Designing a minibinder for flavodoxin

A tryptophan in a target loop, right beside another tryptophan, is the landmark of this site on a Lactobacillaceae flavodoxin. Nearby lie a serine-rich loop and a polar stretch of asparagine, aspartate and glutamine. All structures here are modeled, so every effect on binding is a prediction rather than a measurement.

Target sequence: MKFAIAYFSETGTTKQAAERLGQVLKVTPLAIEATVPYTNADLNWQNDNSRANREQSGQATPPTAKPLTLPDFNVLFLGYPTWWGVPPMVIHDFLAHQTLAGKVVVPFATSGSSSPERGEAIIKQLLPKSDVKPAKRVNNFSIAQLKAWVQQLGY

Starting binder, 66 residues: MSRRMDFTFRSRGRERRAVVERTRARGWSLSIDGRPMPRSYRSFSAFYRAAEREFRKRGATFSPDF

The predicted pose of the binder on its target:
């Protein structure tokens, strides 16, 4: 099996999970980056008019992701924070520019308490020709916990 | 303009549904599993702190930004 890890992270929580997963899978995670970087003001969730709030509520033009070329893979682990119960809108653009038909996609999400199932359903809708596995909420997972999860997937 | 954010969260092993709404008449409000919390707020920041308390009472974290 050839693994790739791609993740989006603005506060570092998802990045930490991706880096630990990279140790388990023995691959270097690659960061998904918005073409227009988020500022601290853009991420002020207590301001209903912040960029992130407007993007997630459909009140802003959807963001785009910088091009990212993934290494050769059979299985992509896709990491993101959960913004208002769903993936950040930048994940939509990232996926639209990847060739994922026939590939396995394994979502992993970080969240305060939001369940990952709505994000999983969205990713399945975006990738109807991929094998999208059950999404996992991985906040503060240790390397041992991530290894156990990977083994449960059959890897 | 009204806004509505609808999401699920886990609370002590249970799947629950949160709805956050803004209307012109009432400002910001929260319902959990279809039951509205008693107050609404004109200020989103005051609402946000109240929502944090309601989630904490249920062993959960109110955070759109993890």
């Amino acid at each position: 099996m050839k693994f790739a890890i791609a993740y989006f992270s603005e506060t570092g929580t998802t990045k930490q999970a991706a880096e630990r997963l990279g140790q388990v899978l023995k691959v270097t995670p690659l960061a998904i980056e918005a073409t227009v970087p988020y500022t601290n003001a853009d991420l002020n969730w207590q301001n209903d008019n912040s960029r992130a709030n407007r993007e997630q509520s459909g009140q802003a033009t959807p963001p785009t992701a910088k091009p990212l070329t993934l290494p050769d893979f059979n299985v992509l682990f896709l990491g993101y924070p959960t913004w208002w119960g769903v993936p950040p809108m930048v994940i939509h653009d990232f996926l639209a520019h990847q060739t994922l038909a026939g590939k396995v996609v394994v979502p992993f999400a970080t969240s305060g308490s939001s369940s990952p199932e709505r994000g999983e359903a969205i990713i399945k809708q975006l990738l109807p020709k991929s094998d999208v596995k059950p999404a996992k909420r991985v906040n503060n997972f240790s390397i041992a916990q991530l290894k156990a999860w990977v083994q449960q997937l059959g890897y | 303009m009204s806004r509505r954010m609808d999401f699920t969260f886990r609370s002590r092993g249970r799947e629950r549904r949160a709805v956050v709404e803004r209307t012109r008449a009432r400002g910001w409000s929260l319902s959990i599993d279809g039951r509205p919390m008693p107050r609404s707020y004109r200020s989103f920041s005051a609402f946000y702190r109240a929502a944090e308390r309601e989630f904490r009472k249920r062993g959960a974290t109110f955070s759109p930004d993890f």

Each mutant is compared with the parent sequence, the best design up to that point. Changes are always in the binder, and the residues they touch are the target's.

1. Q: Should A60→D with F66→W go into the affinity-maturation round? Both sit in the binder's tail loop, where A60 grazes target S113, and F66 lies against S111 and G112 with its backbone hydrogen-bonded to T110. A: No; the pair is predicted to undermine binding severely. No reliable complex emerges. The larger ring may crowd the site, but the new charge could equally be responsible.

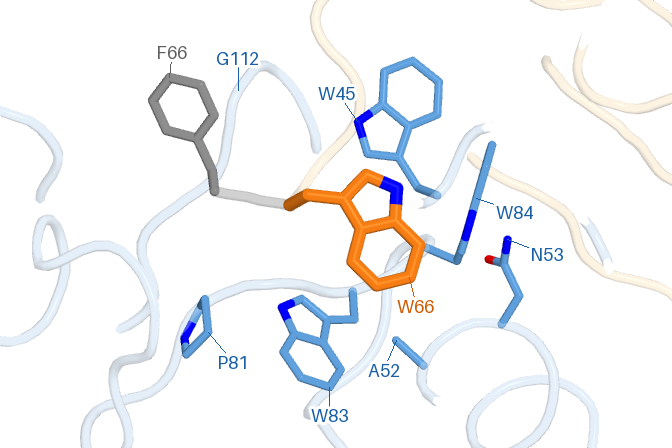
F66→W near target W83, W84 and G112, with the old side chain gray, the new one orange and target residues blue. These views use one predicted model apiece and draw its polar contacts as dashes; the text follows the consensus of the predictions, so the two can differ.

2. Q: Would ordering R3→H with W28→N give me a better binder? R3, in the first strand, forms a salt bridge with target D48, hydrogen-bonds to its backbone and to N49, and touches Q59; W28, in the third strand, rests against D48. A: No, a predicted equivalent, so the parent stays. H3 hydrogen-bonds to Q59, N28 has no lasting partner, and binder P64 gains contact with target W83. The lost D48 contacts appear replaceable.

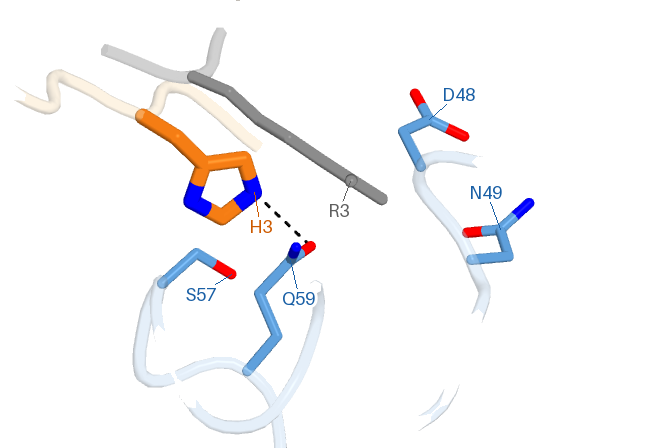
R3→H beside target D48, N49 and Q59.

3. Q: Does P64→V reduce affinity? This tail proline nestles against target W45 and W84. A: Yes, it is predicted to, and the mutant has no dependable placement. Proline's ring restricts the backbone and may hold the tail in a shape that suits the tryptophans.

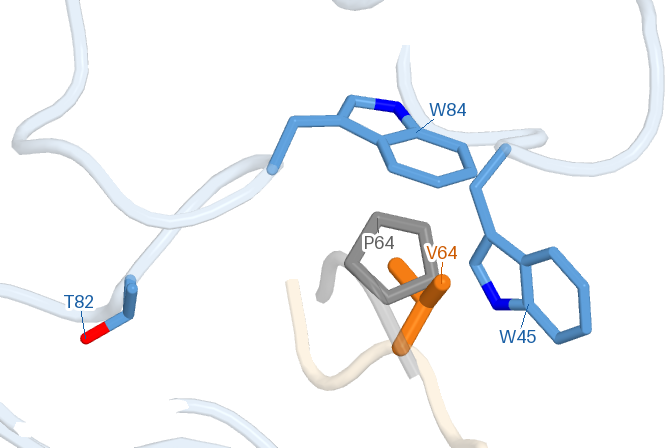
P64→V near target W45 and W84.

4. Q: Does the binder attach better after F66→N? The terminal phenylalanine contacts target S111 and G112 and bonds to T110 through its backbone. A: Yes, it is expected to attach better, and this becomes the parent sequence. N66 retains the T110 bond and S111 contact but leaves G112. A small amide probably suits these polar surroundings better than an aromatic ring.

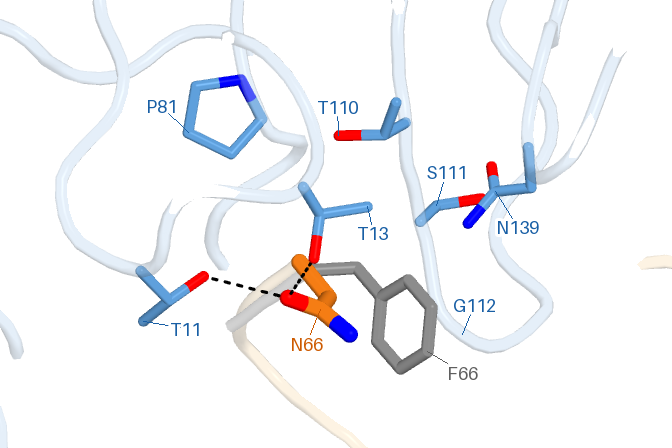
F66→N among target T110, S111 and G112.

5. Q: Should P64→L with N66→R go forward? P64 touches both target W45 and W84, now with a backbone bond to W84, while N66 engages T110 and S111. A: No; modeled binding is weaker. L64 still meets both tryptophans but lacks that bond, and R66 trades its partners for a backbone bond to T11. Either change could be unsettling the tail.

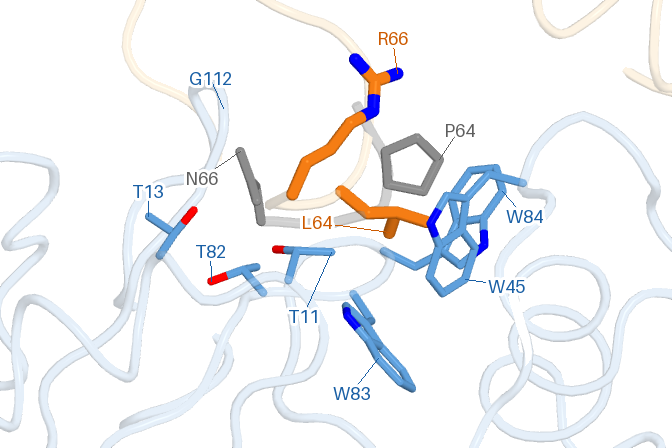
N66→R and P64→L near target T11, W45 and W84.

6. Q: Would D6→R with F44→P give me a better binder? First-strand D6 just reaches target R118, and F44, in the binder's helix, rests against Q46, N47, D48 and W84. A: No, a far worse one by prediction, with no trustworthy bound arrangement. Arginine could repel R118, while proline removes a broad aromatic contact and may distort the helix. The two effects cannot be separated.

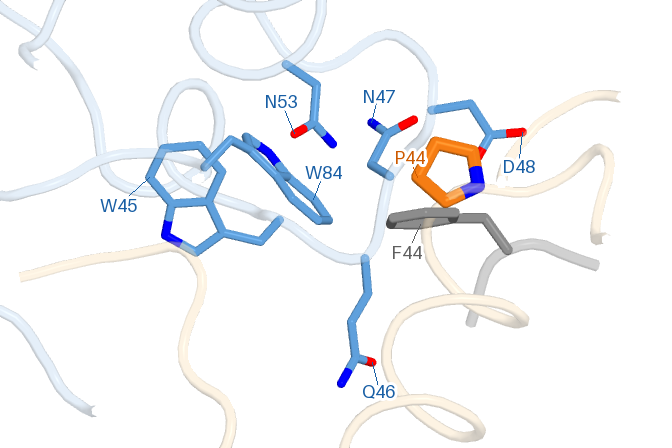
F44→P beside target Q46, N47, D48 and W84.

7. Q: Does S2→M with P64→D reduce affinity? S2, in the opening loop, brushes target Q59, and P64 sits against W45 and W84. A: No, computed affinity stays about level, and the parent is kept. M2 reaches S57 and W84, while D64 leaves the tryptophans to hydrogen-bond with G112, S113 and S114. Binder Y48 gains target W84, V20 loses it, and R3 loses its bond to N49. The new contacts may offset the missing proline.

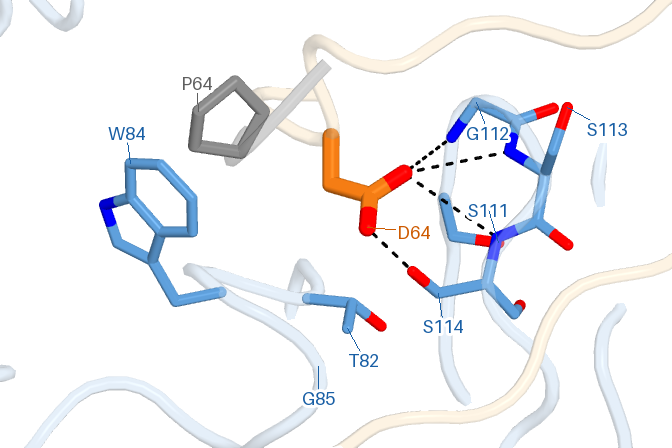
P64→D near target W84, G112, S113 and S114.

8. Q: Does the binder attach better after R10→A with D65→G? R10 pairs its first-strand backbone with target S113, and tail residue D65 leans on W45. A: Yes, it is predicted to, and both changes enter the parent sequence. A10 keeps the pairing, which evidently needs no arginine, and G65's backbone bonds to W83. Binder N66 exchanges target T110 for backbone bonds with T82 and G112, while P64 slips off W45. Glycine's flexibility may let the tail settle, though neither change is tested alone.

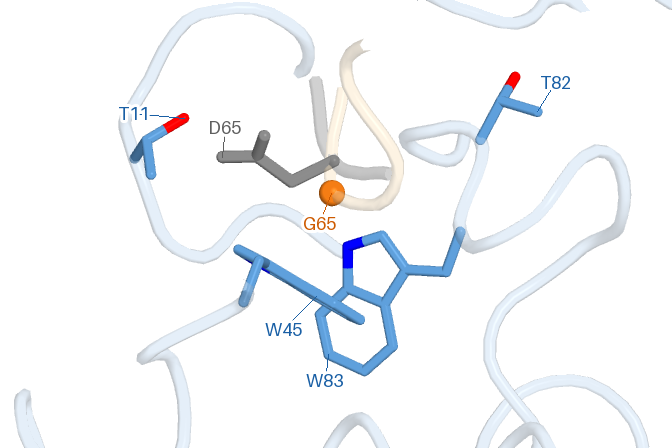
D65→G near target W45, T82 and W83.

9. Q: Should D6→Q with V20→Q go into the next round? In this parent, D6 has a salt bridge and a backbone bond to target R118, and second-strand V20 touches W84. A: No; predicted binding drops sharply. Q6 keeps only the backbone bond, and Q20 still meets W84. Binder R3 loses hydrogen bonds to target D48 and N49, and F44 loses N47, despite gains in the tail. A polar amide may be a poor substitute for valine beside tryptophan, but the lost charge could also matter.

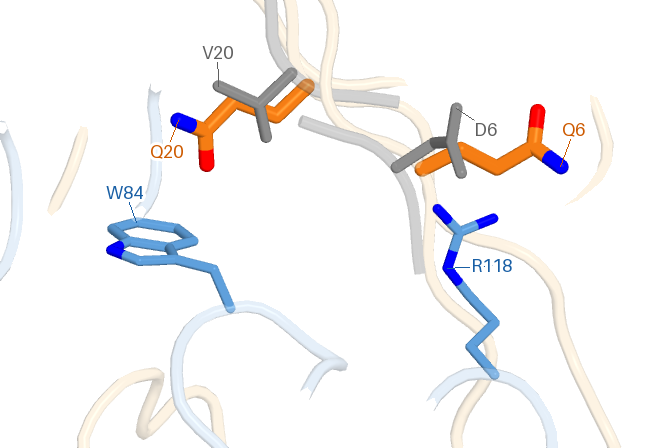
D6→Q and V20→Q with target R118 and W84.

10. Q: Would ordering A10→V with Y48→L give me a better binder? A10 pairs with the backbone of target S113, and the binder's helical Y48 contacts W45 and Q46. A: Yes, a better one in the models, and it becomes the parent sequence. V10 preserves the pairing, and L48 touches only Q46. Binder S2 and T8 gain hydrogen bonds to target Q59 and S115, and P64 regains W45, although R3's salt bridge and G65's bond disappear. Valine favors strands and leucine favors helices, so either may steady the fold.

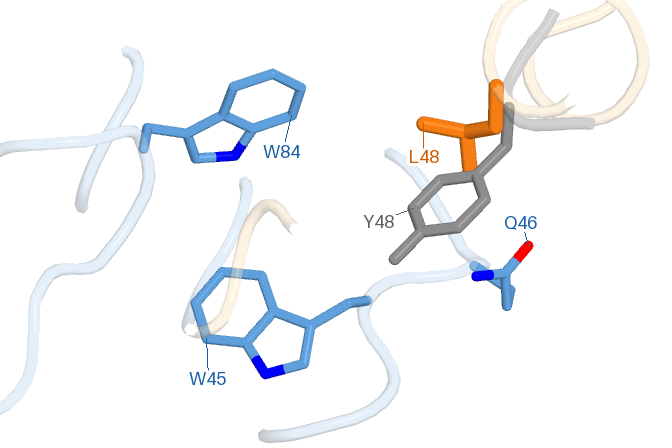
Y48→L near target W45, Q46 and W84.

11. Q: Does P64→Q reduce affinity? The proline contacts target W45 and W84 and shares a backbone bond with W84. A: Yes, the predicted loss is large. Q64 touches both tryptophans and hydrogen-bonds to the W84 backbone, and N66 regains T110. Farther away, binder S2, R3 and M5 lose target Q59, N49 and S57, respectively. The local contacts explain little; losing proline's rigidity without a new anchor may shift the whole binder.

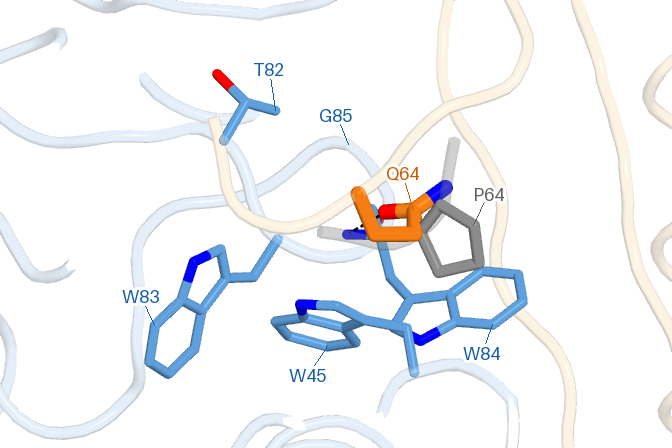
P64→Q beside target W45 and W84.

12. Q: Does the binder attach better after R3→T with F9→T? R3 hydrogen-bonds to target D48 and N49 and touches S57 and Q59, while first-strand F9 covers S113. A: No, it is expected to attach far less well. T3 touches S57 and bonds to Q59, T9 bonds to S113, and binder R22 forms a salt bridge with target D48. However, binder T8 and E15 lose hydrogen bonds to S115, and S2 loses Q59. Since mutant 2 tolerates replacing R3, the missing F9 ring is a plausible but unproven cause.

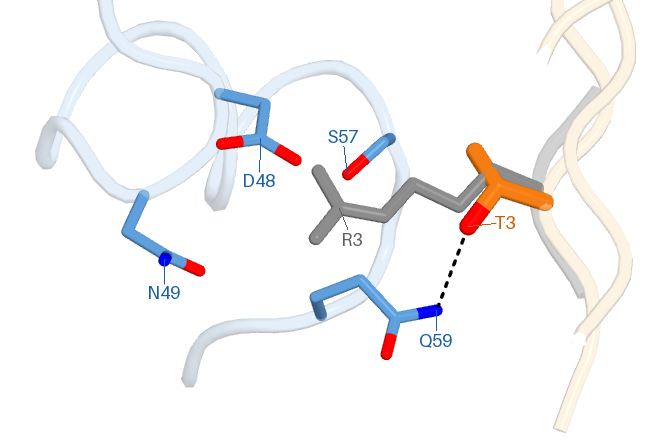
R3→T near target D48, N49, S57 and Q59.

13. Q: Should A60→Y with P64→W go forward? In the tail, A60 hardly reaches target S113, and P64 fits against W45 and W84. A: No; the pair is predicted to harm binding greatly, and no convincing complex forms. Large rings may overfill this space, and the proline's constraint is also gone.

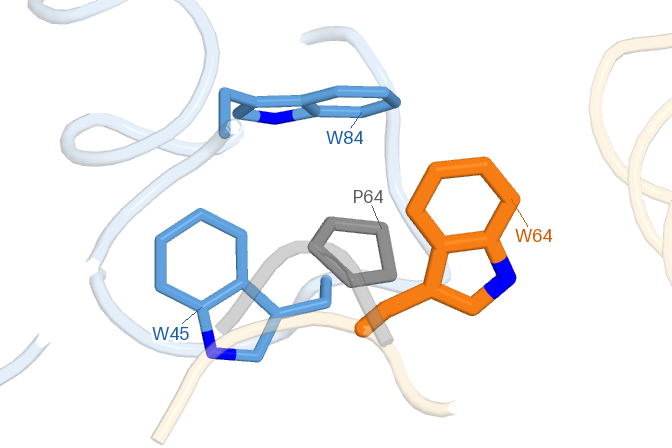
P64→W near target W45 and W84.

14. Q: Would F9→S with V20→Y give me a better binder? These strand residues lie against target S113 and W84, respectively. A: No, the prediction is a far worse binder whose position is uncertain. Serine removes a hydrophobic ring, and tyrosine may be too big for valine's place. Either could disturb the sheet.

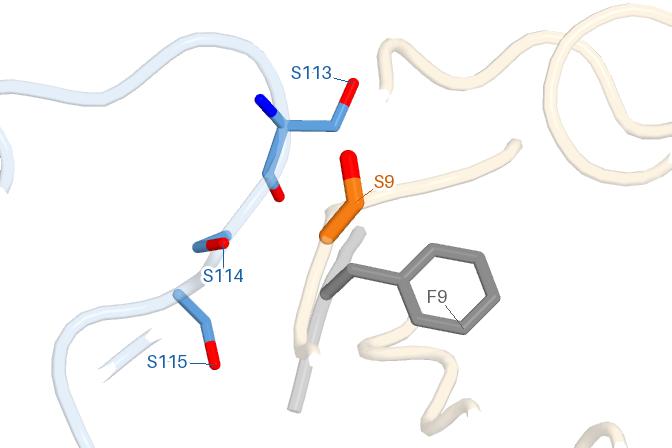
F9→S near target S113, S114 and S115, with the mutant laid onto the parent's pose.

15. Q: Does S2→E with D6→S reduce affinity? Here S2 and D6 use their backbones to hydrogen-bond with target Q59 and R118. A: No, predicted affinity is essentially unchanged, and the parent remains. Both bonds survive, probably because they do not depend on these side chains. This also hints that V20→Q is the costlier change in mutant 9.

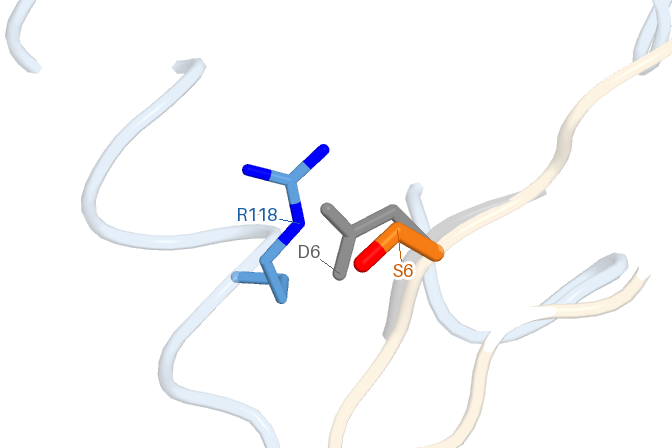
D6→S beside target R118.

16. Q: Does the binder attach better after R3→Y with G65→W? R3 engages target D48, N49, S57 and Q59, while G65 only skims W45, T82 and W83. A: No, modeled attachment is much poorer. Y3 retains just S57, and W65 presses against W45, A52, W83 and W84. Binder S63 gains target G112 and S113, but S2, M5 and F7 lose Q59, S57 and W84, respectively. The bulky tryptophan may displace the first strand, though R3's lost bonds could contribute.

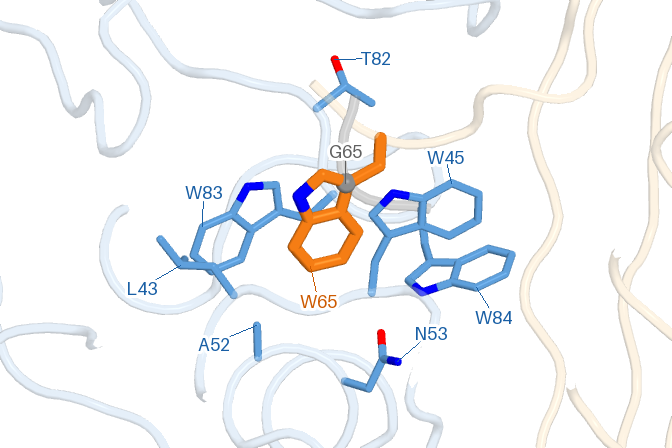
G65→W among target W45, A52, W83 and W84.

The best design is mutant 10, carrying R10→V, Y48→L, D65→G and F66→N. It is predicted to bind far better than the starting binder, with a confidently modeled interface.

Final sequence: MSRRMDFTFVSRGRERRAVVERTRARGWSLSIDGRPMPRSYRSFSAFLRAAEREFRKRGATFSPGN

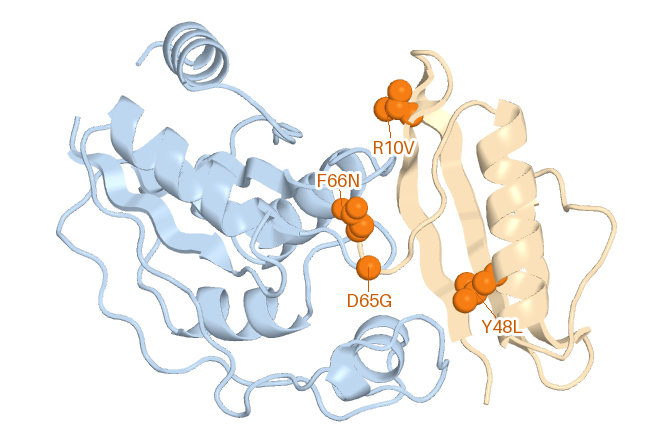
The final complex, with the target pale blue, the binder pale orange and side chains that differ from the start as orange spheres.

What does this target want? The predictions favor hydrophobic cover for target W84, supplied by binder M5, F7, V20, F44, F62 and P64. Proline has the clearest support: only aspartate, accompanied by S2→M and bonding elsewhere, holds level in its place. Target S113 and S115 pair with the backbone of binder V10 and T8, with F9 alongside. On the polar stretch, binder R3 donates hydrogen bonds and F44 and L48 provide nonpolar contact, while positions 2 and 6 tolerate some polar alternatives.

The predictions also favor a compact tail end, with glycine at 65 and asparagine at 66. They argue against large side chains in the tail, small polar ones at 9, polar or bulky ones at 20 and proline at 44, although these warnings come from paired changes. Extra local contacts alone do not ensure better predicted binding.